Mutating an antibody Fv against toxin CcdB

The target is toxin CcdB from Arcobacteraceae: MAQFDVYINENNLTNQRVPYLLNVQNDILKSLNTRVVIPLVRDLKGVQGLTKELIINDEKVYLTTAQMGAVMISELKQKVVSLEDEKEEIKNSIDFLIYGF

The starting Fv, with its heavy chain (HC) and light chain (LC) each numbered sequentially, is: VH: QVQLVQSGAEVKKPGASVKVSCKASGYTFTRGYTEWVRQAPRQGLEWMGEINLDDGSTRLNQKFKDRVTMTRDTSTSTVYMELSSLRSEDTAVYYCARGSKRAFMIYWGQGTLVTVSS VL: DIVMTQTPLSLSVTPGQPASISCRSSQSVLGLYFFESLYWYLHKPGQPPQLLIYEASIRASGVPDRFSGSGSGTDFTLKISRVEAEDVGVYYCMQISDYPLTFGGGTKVEIK

Structure prediction before any mutation:
Amino acid sequence: MAQFDVYINENNLTNQRVPYLLNVQNDILKSLNTRVVIPLVRDLKGVQGLTKELIINDEKVYLTTAQMGAVMISELKQKVVSLEDEKEEIKNSIDFLIYGF
Amino acid sequence: QVQLVQSGAEVKKPGASVKVSCKASGYTFTRGYTEWVRQAPRQGLEWMGEINLDDGSTRLNQKFKDRVTMTRDTSTSTVYMELSSLRSEDTAVYYCARGSKRAFMIYWGQGTLVTVSS
Amino acid sequence: DIVMTQTPLSLSVTPGQPASISCRSSQSVLGLYFFESLYWYLHKPGQPPQLLIYEASIRASGVPDRFSGSGSGTDFTLKISRVEAEDVGVYYCMQISDYPLTFGGGTKVEIK
Repeated sequence: MAQFDVYINENNLTNQRVPYLLNVQNDILKSLNTRVVIPLVRDLKGVQGLTKELIINDEKVYLTTAQMGAVMISELKQKVVSLEDEKEEIKNSIDFLIYGF
Repeated sequence: QVQLVQSGAEVKKPGASVKVSCKASGYTFTRGYTEWVRQAPRQGLEWMGEINLDDGSTRLNQKFKDRVTMTRDTSTSTVYMELSSLRSEDTAVYYCARGSKRAFMIYWGQGTLVTVSS
Repeated sequence: DIVMTQTPLSLSVTPGQPASISCRSSQSVLGLYFFESLYWYLHKPGQPPQLLIYEASIRASGVPDRFSGSGSGTDFTLKISRVEAEDVGVYYCMQISDYPLTFGGGTKVEIK
């Protein structure tokens, strides 16, 4: 698994709203048992700020940077695609969330 | 149209087993989970567990873990729930249910009455 | 296990009048990504349960707008602005924030 890889969310309790998870953790830290992810959600109800519309697996979803969190690596099994092409925009949204610039 | 059609009512003696089927109809049997819920007379709804239709793995309510088995047959689009070592308190209506992309447990079977009596 | 407590246990309502049902959880049912993991079902005699509300406040497809859900954390409410004869049955809340999935004890609504 690499930074900016997108995975199917296999958690049955959350995957109705959040079908995919984007790994944003730096590859240098690959020995950790956790990964920092940004959820890709089906709709923006209740979501504030720092969003980007994406098409994943022919499905419209939204990157929701402010809902970033950690998961165990065992939850990241099935890679769908890489968002490496979007890396600068994703990095800028994380920088804004954390540092404001 | 998504429909879930369950097997018919059963009368069992204590100590026996019952196997309830749940067939998907009007819809291609797909990935996702089937949930099992029961309701005993004059009581509320109780979740029993779920089966992942993709790989057959299960998550069971600890109350039933040693007595319940869930399986699926993808060739017939059918899920099974088997409850063993039946007791009188297992008398209930048993439901299968599944979700959509938006909501959990939106499609329900018609229910199967299981009566356990001596 | 998360205990879901519903009040009242029963309601007798004059047709056209409002009804309100409370559901309280023993711990927060705020999901992993801050979505409320609370559902409302109606169980009518002779029918399987019917989903009314998911994520605390979103009406399921085909559910009339006289039904509304609200609340957050541990305290939730289902409101029926004008009760009709077809609304008779037992209403259940359910949480999906953690396993095992648990339902409230139910609230019976009937017409007087």

All structures and changes in binding described here are computed predictions, not measurements.

The first candidate changes LC serine 97 to methionine and LC tyrosine 99 to threonine, both in CDR-L3. Computed binding goes down, so the starting sequence remains the working design. LC Tyr99 rests against target Leu13, which the shorter threonine hardly reaches, while LC position 97 only grazes that leucine as either serine or methionine. Some CDR-L1 contacts shift too. Losing the ring's cover over a hydrophobic side chain is the likeliest cost, although the two mutations are not tested separately.

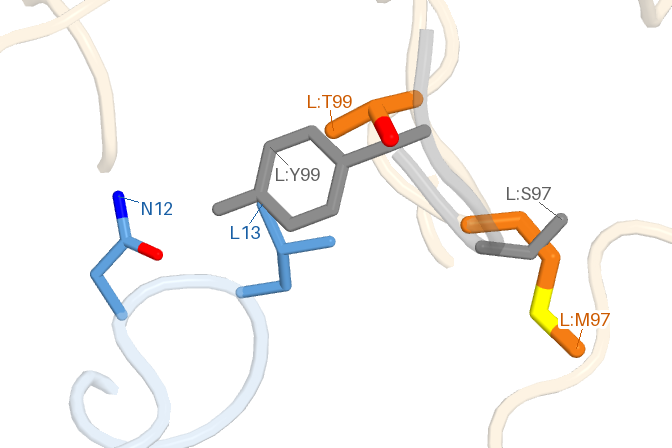
LC tyrosine 99 to threonine and serine 97 to methionine near target Asn12 and Leu13, with old side chains in gray, new ones in orange and target residues in blue. Dashes in these pictures mark polar contacts in a single prediction; the text goes by what most predictions agree on, which may be fewer bonds.

Changing LC leucine 101 to histidine, also in CDR-L3, leaves computed binding about the same. Both side chains sit at the margin of target Leu13. Elsewhere, HC Tyr33 and HC Asn52 gain hydrogen bonds to target Glu10, while some packing is lost, including that of HC Phe104 against target Asn12. These shifts may offset each other, and the leucine stays.

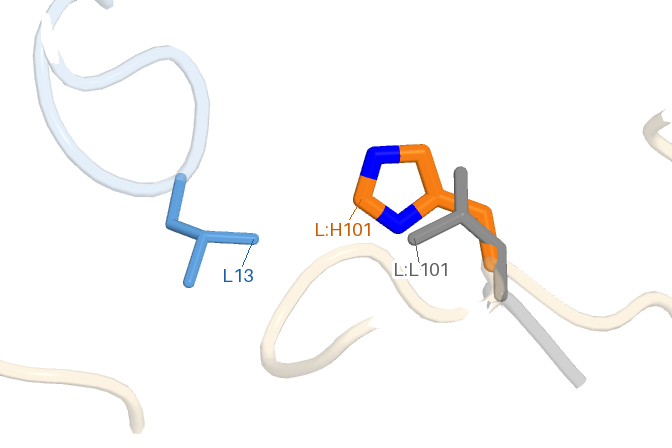
LC leucine 101 to histidine, beside target Leu13.

In CDR-L2, LC isoleucine 58 to alanine makes no real difference to computed binding. The isoleucine lies against target Lys45, and alanine gives up most of that contact, but neighboring LC Ser57 picks up a hydrogen bond to the same lysine. Either the packing is worth little or the new bond makes up for it. The working design keeps its isoleucine.

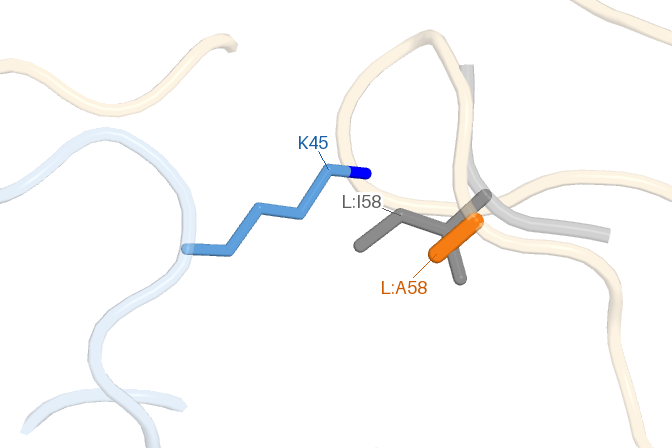
LC isoleucine 58 to alanine, beside target Lys45.

With HC arginine 31 to tyrosine in CDR-H1, computed binding holds level. Neither residue keeps up a contact with CcdB, which probably explains why a charge can be traded for an aromatic ring with so little effect. HC Phe104 gains some packing with target Leu13, but the mutation is not carried forward.

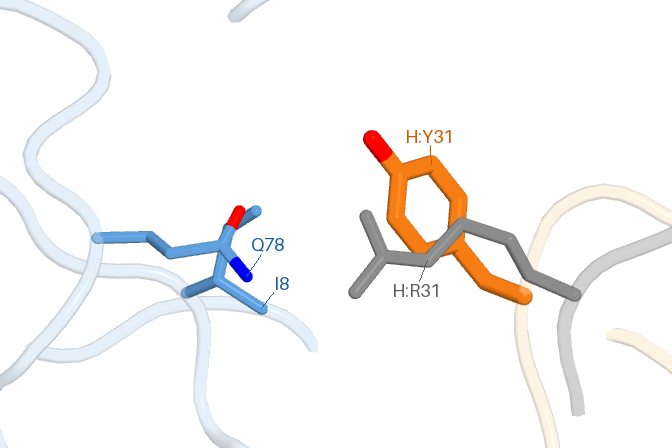
HC arginine 31 to tyrosine, with target Ile8 and Gln78.

The next candidate takes LC leucine 32 to arginine in CDR-L1, and computed binding goes up. The leucine only brushes target Thr14. Arginine reaches a different patch of CcdB, where it hydrogen bonds to the backbone of Ala70, lies along Val71 and forms a salt bridge with Glu75 on a helix. The patch seems to suit the whole side chain, offering a nonpolar surface for its stem and both a backbone acceptor and a negative charge for its tip. LC Arg32 joins the working design.

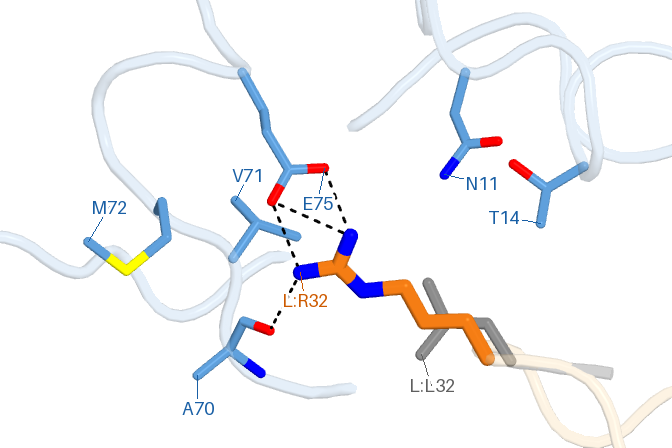
LC leucine 32 to arginine, among target Thr14, Ala70, Val71 and Glu75.

Mutating HC lysine 101 to tryptophan in CDR-H3 sends computed binding down. The lysine packs against target Arg42 and makes a backbone hydrogen bond to it, despite their like charges. Tryptophan keeps both interactions and removes the repulsion, so the local contacts do not explain the result. The only visible loss is between LC Phe35 and target Val18. The lysine is retained, a reminder that removing an apparent charge conflict need not help.

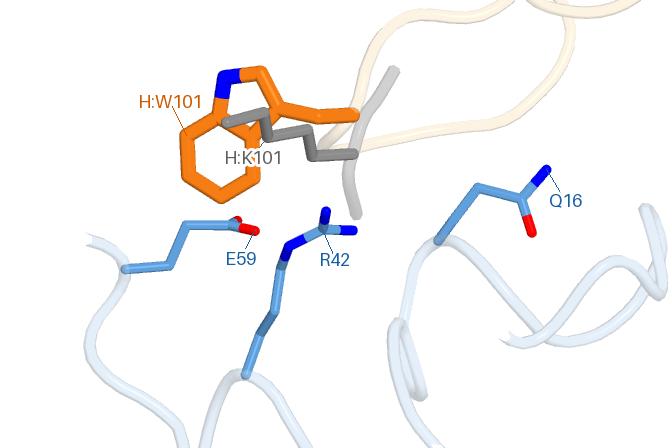
HC lysine 101 to tryptophan, with target Gln16, Arg42 and Glu59.

HC lysine 101 to glutamate is then paired with LC tyrosine 33 to isoleucine in CDR-L1. Computed binding goes down sharply, and neither is kept. The glutamate still touches target Arg42, but the backbone hydrogen bond disappears and no salt bridge forms. LC Tyr33 spreads across target Thr14, Val18, Leu21 and Pro39, whereas isoleucine holds only Leu21 of these and adds Val71. Farther away, HC Glu35 and HC Phe104 let go of target Asn12, and LC Ile96 of target Leu13. The smaller side chain may unsettle the whole fit, though either mutation could contribute.

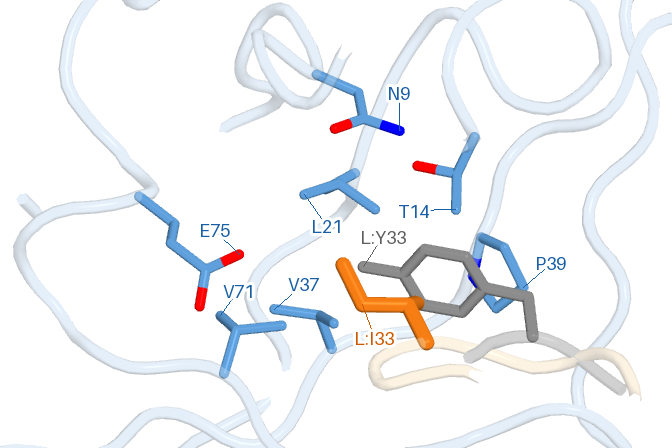
LC tyrosine 33 to isoleucine, among target Thr14, Leu21, Pro39 and Val71.

LC leucine 101 to isoleucine leaves computed binding essentially unchanged. Moving the branch point turns a glancing contact with target Leu13 into proper packing, but apparently that adds little beside a residue already covered by LC Ile96 and LC Tyr99. The working design stays as it is.

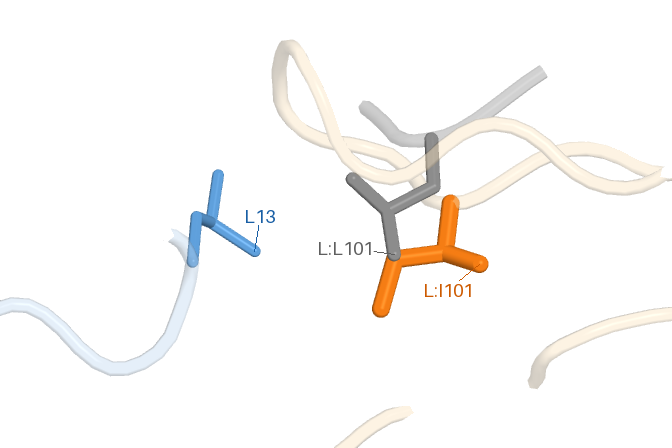
LC leucine 101 to isoleucine, next to target Leu13.

After LC aspartate 98 to alanine in CDR-L3, computed binding is again about level. Both residues merely skim target Leu13, and no other contact changes. The carboxylate has no partner on CcdB, so there is presumably little to lose by removing it. The alanine is not adopted.

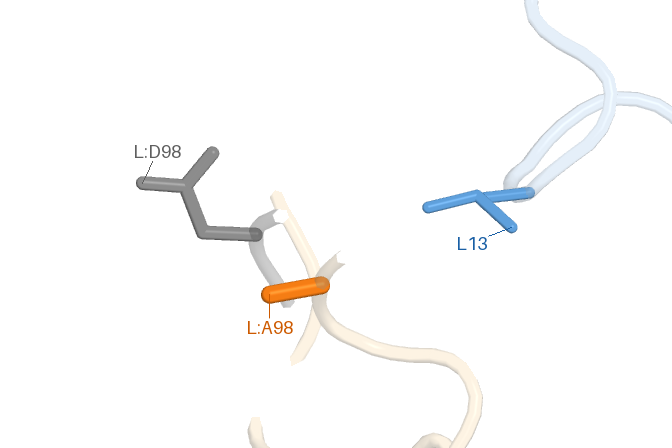
LC aspartate 98 to alanine, next to target Leu13.

Another candidate combines LC serine 57 to tryptophan in CDR-L2 with LC serine 97 to lysine in CDR-L3. Computed binding goes up. LC Ser57 has no lasting contact in the working design, while tryptophan settles against target Lys45, and an indole ring is a good surface for a lysine's long hydrocarbon stem. LC Lys97 is as peripheral to target Leu13 as the serine it replaces. The contacts point toward the tryptophan, but the gain can only be assigned to the pair, and both enter the working design.

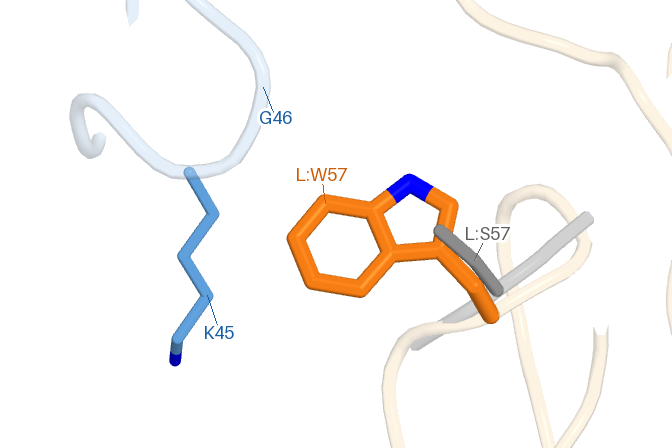
LC serine 57 to tryptophan, beside target Lys45 and Gly46.

With LC leucine 101 to phenylalanine, computed binding goes down. The ring does pack against target Leu13, but the heavy chain's contacts rearrange. HC Phe104 leaves target Asn12 and Leu13, HC Lys101 loses its backbone hydrogen bond to target Arg42, and HC Asp54 comes near the like charge of target Glu10. A new hydrogen bond from HC Tyr33 to the Glu10 backbone and a salt bridge from HC Asp55 to target Lys77 evidently do not compensate. Since histidine and isoleucine are tolerated here, phenylalanine may just be too bulky. Leucine stays.

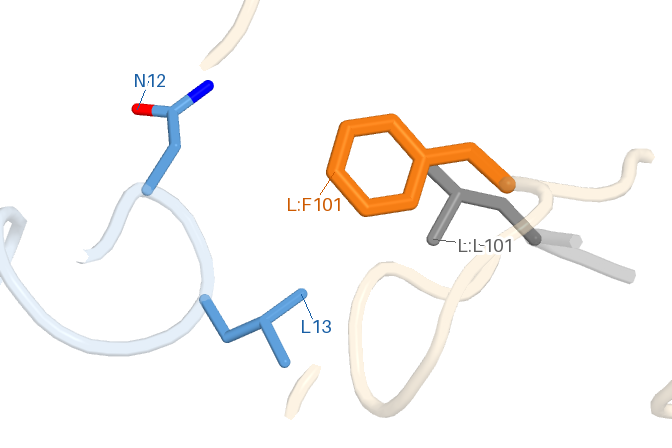
LC leucine 101 to phenylalanine, with target Asn12 and Leu13.

Nearby in CDR-L3, LC isoleucine 96 to phenylalanine drives computed binding far down. Isoleucine contacts target Leu13, and the ring extends over Asn12 as well. HC Phe104 loses both of those residues and moves to target Gln16, while LC Arg32 comes off target Val71. This looks like crowding around the target's Asn12 and Leu13 loop, with effects that spread to CDR-L1. The mutation is dropped, even though the new side chain touches more of CcdB than the old one.

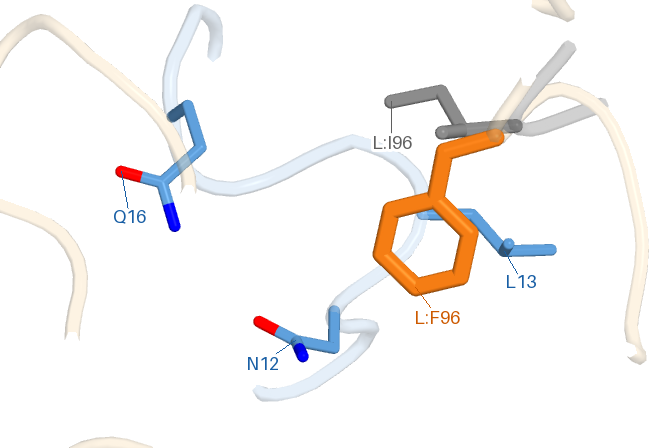
LC isoleucine 96 to phenylalanine, with target Asn12, Leu13 and Gln16.

HC arginine 102 to threonine in CDR-H3 hardly moves computed binding. The arginine forms a salt bridge with target Asp43 but also sits near the positive charge of target Lys45. Threonine has neither interaction and only grazes target Gln16. Giving up an attraction and a repulsion together may come out roughly even, and the working design retains arginine.

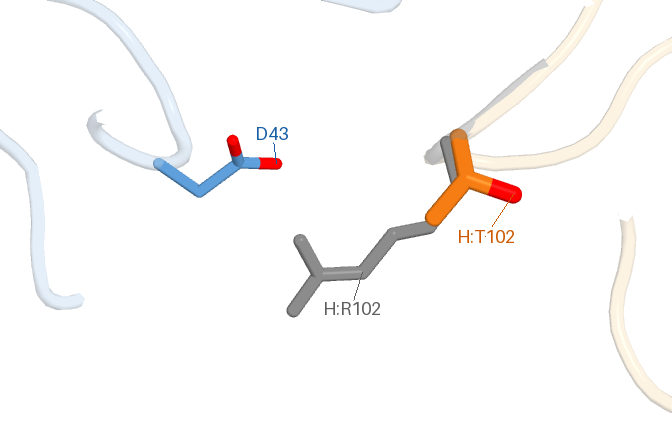
HC arginine 102 to threonine, near target Asp43.

When HC serine 100 to lysine in CDR-H3 comes together with LC tyrosine 33 to arginine, computed binding goes down steeply. The complex cannot be modelled reliably, so there are no new contacts to interpret. In the working design, HC Ser100 scarcely meets target Gln16, while LC Tyr33 covers a largely nonpolar patch and makes a backbone hydrogen bond to target Gln67. Placing a charge on that patch is a plausible cause, although the lysine cannot be excluded. Both mutations are set aside.

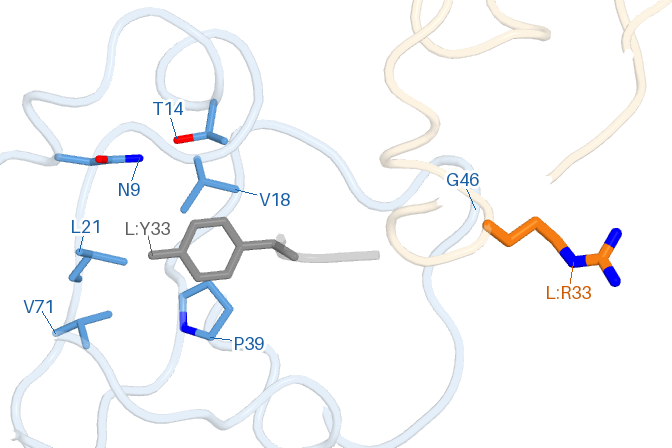
LC tyrosine 33 to arginine, laid onto the working design's pose, among target Thr14, Val18, Leu21 and Pro39.

Pairing HC phenylalanine 104 to leucine in CDR-H3 with LC isoleucine 96 to valine keeps computed binding about where it is. The leucine contacts target Gln16 in place of Asn12 and Leu13, the valine largely withdraws from Leu13, and LC Tyr33 loses its backbone hydrogen bond to target Gln67. Neither mutation is kept, but this region seems to accept smaller side chains more readily than larger ones. It also suggests that the lost HC Phe104 contacts alone do not explain the drops with phenylalanine at LC positions 96 and 101.

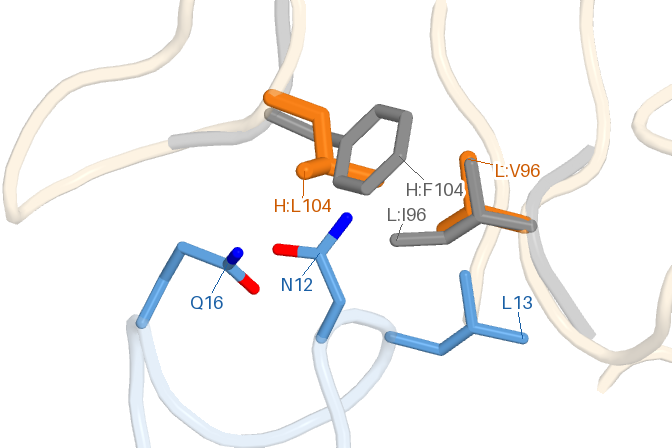
HC phenylalanine 104 to leucine and LC isoleucine 96 to valine, around target Asn12, Leu13 and Gln16.

HC alanine 103 to valine in CDR-H3, together with LC tyrosine 33 to valine, takes computed binding a long way down. HC position 103 stays at the fringe of target Gln16. LC Val33, however, loses all of the tyrosine's contacts and rests on target Gly69 instead. Its neighbor LC Arg32 also loses its hold on target Ala70 and Val71, so the tyrosine may help position the loop as well as cover its own patch. That remains an inference from a double mutant, and neither change is carried forward.

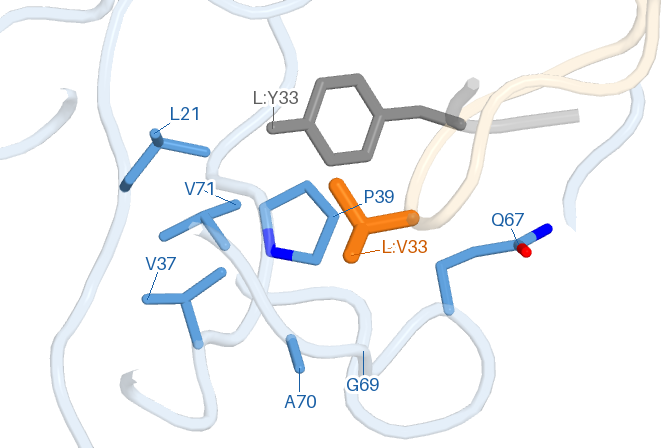
LC tyrosine 33 to valine, among target Leu21, Pro39, Gln67, Gly69, Ala70 and Val71.

Changing HC serine 100 to tyrosine and HC arginine 102 to asparagine produces no appreciable change in computed binding. The tyrosine finds no stable partner on CcdB. The asparagine replaces the salt bridge to target Asp43 with a hydrogen bond, lies against target Arg42 and avoids the charge conflict with target Lys45. A neutral polar residue appears to serve about as well as arginine here, and the working design is left alone.

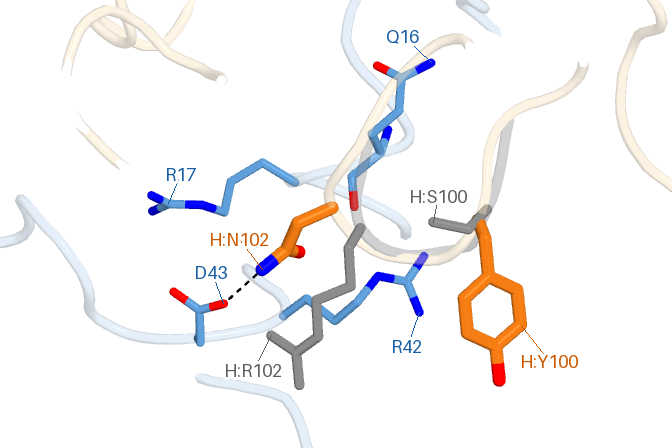
HC arginine 102 to asparagine and serine 100 to tyrosine, with target Gln16, Arg17, Arg42 and Asp43.

The best design overall carries LC leucine 32 to arginine, LC serine 57 to tryptophan and LC serine 97 to lysine. Its computed binding is far above that of the start, and its interface is predicted with confidence. The sequence is: VH: QVQLVQSGAEVKKPGASVKVSCKASGYTFTRGYTEWVRQAPRQGLEWMGEINLDDGSTRLNQKFKDRVTMTRDTSTSTVYMELSSLRSEDTAVYYCARGSKRAFMIYWGQGTLVTVSS VL: DIVMTQTPLSLSVTPGQPASISCRSSQSVLGRYFFESLYWYLHKPGQPPQLLIYEAWIRASGVPDRFSGSGSGTDFTLKISRVEAEDVGVYYCMQIKDYPLTFGGGTKVEIK

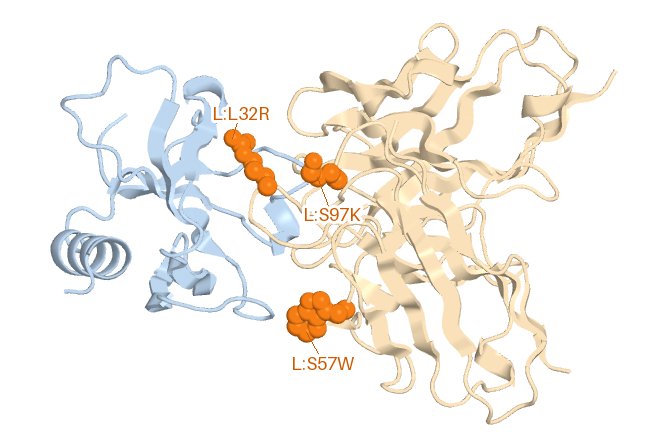
The whole final complex, with CcdB in pale blue, the Fv in pale orange and the side chains that differ from the start as orange spheres.

For this target, the predictions favor a binder anchored through CDR-L1. Arginine at LC position 32, reaching target Ala70, Val71 and Glu75, is the only gain traced to a single mutation. Beside it they favor tyrosine at LC position 33, spanning target Thr14, Val18, Leu21 and Pro39. Every candidate that replaces it fares far worse, though each carries a second mutation. They also favor LC Trp57 against target Lys45, with the caveat that it is only tested alongside LC Lys97.

Around target Asn12 and Leu13, the preferred model has hydrogen bonds from HC Glu35 and HC Glu50 to the asparagine, and hydrophobic cover from LC Ile96 and LC Tyr99 over the leucine. Medium-sized aliphatic residues suit LC positions 96 and 101, and lysine is the best residue tried at HC position 101, against target Arg42. HC positions 31 and 102 and LC positions 58 and 98 look more forgiving. The predictions argue against phenylalanine at LC position 96 or 101, tryptophan at HC position 101 and, most likely, trading LC Tyr99 for a small residue or LC Tyr33 for a smaller or charged one.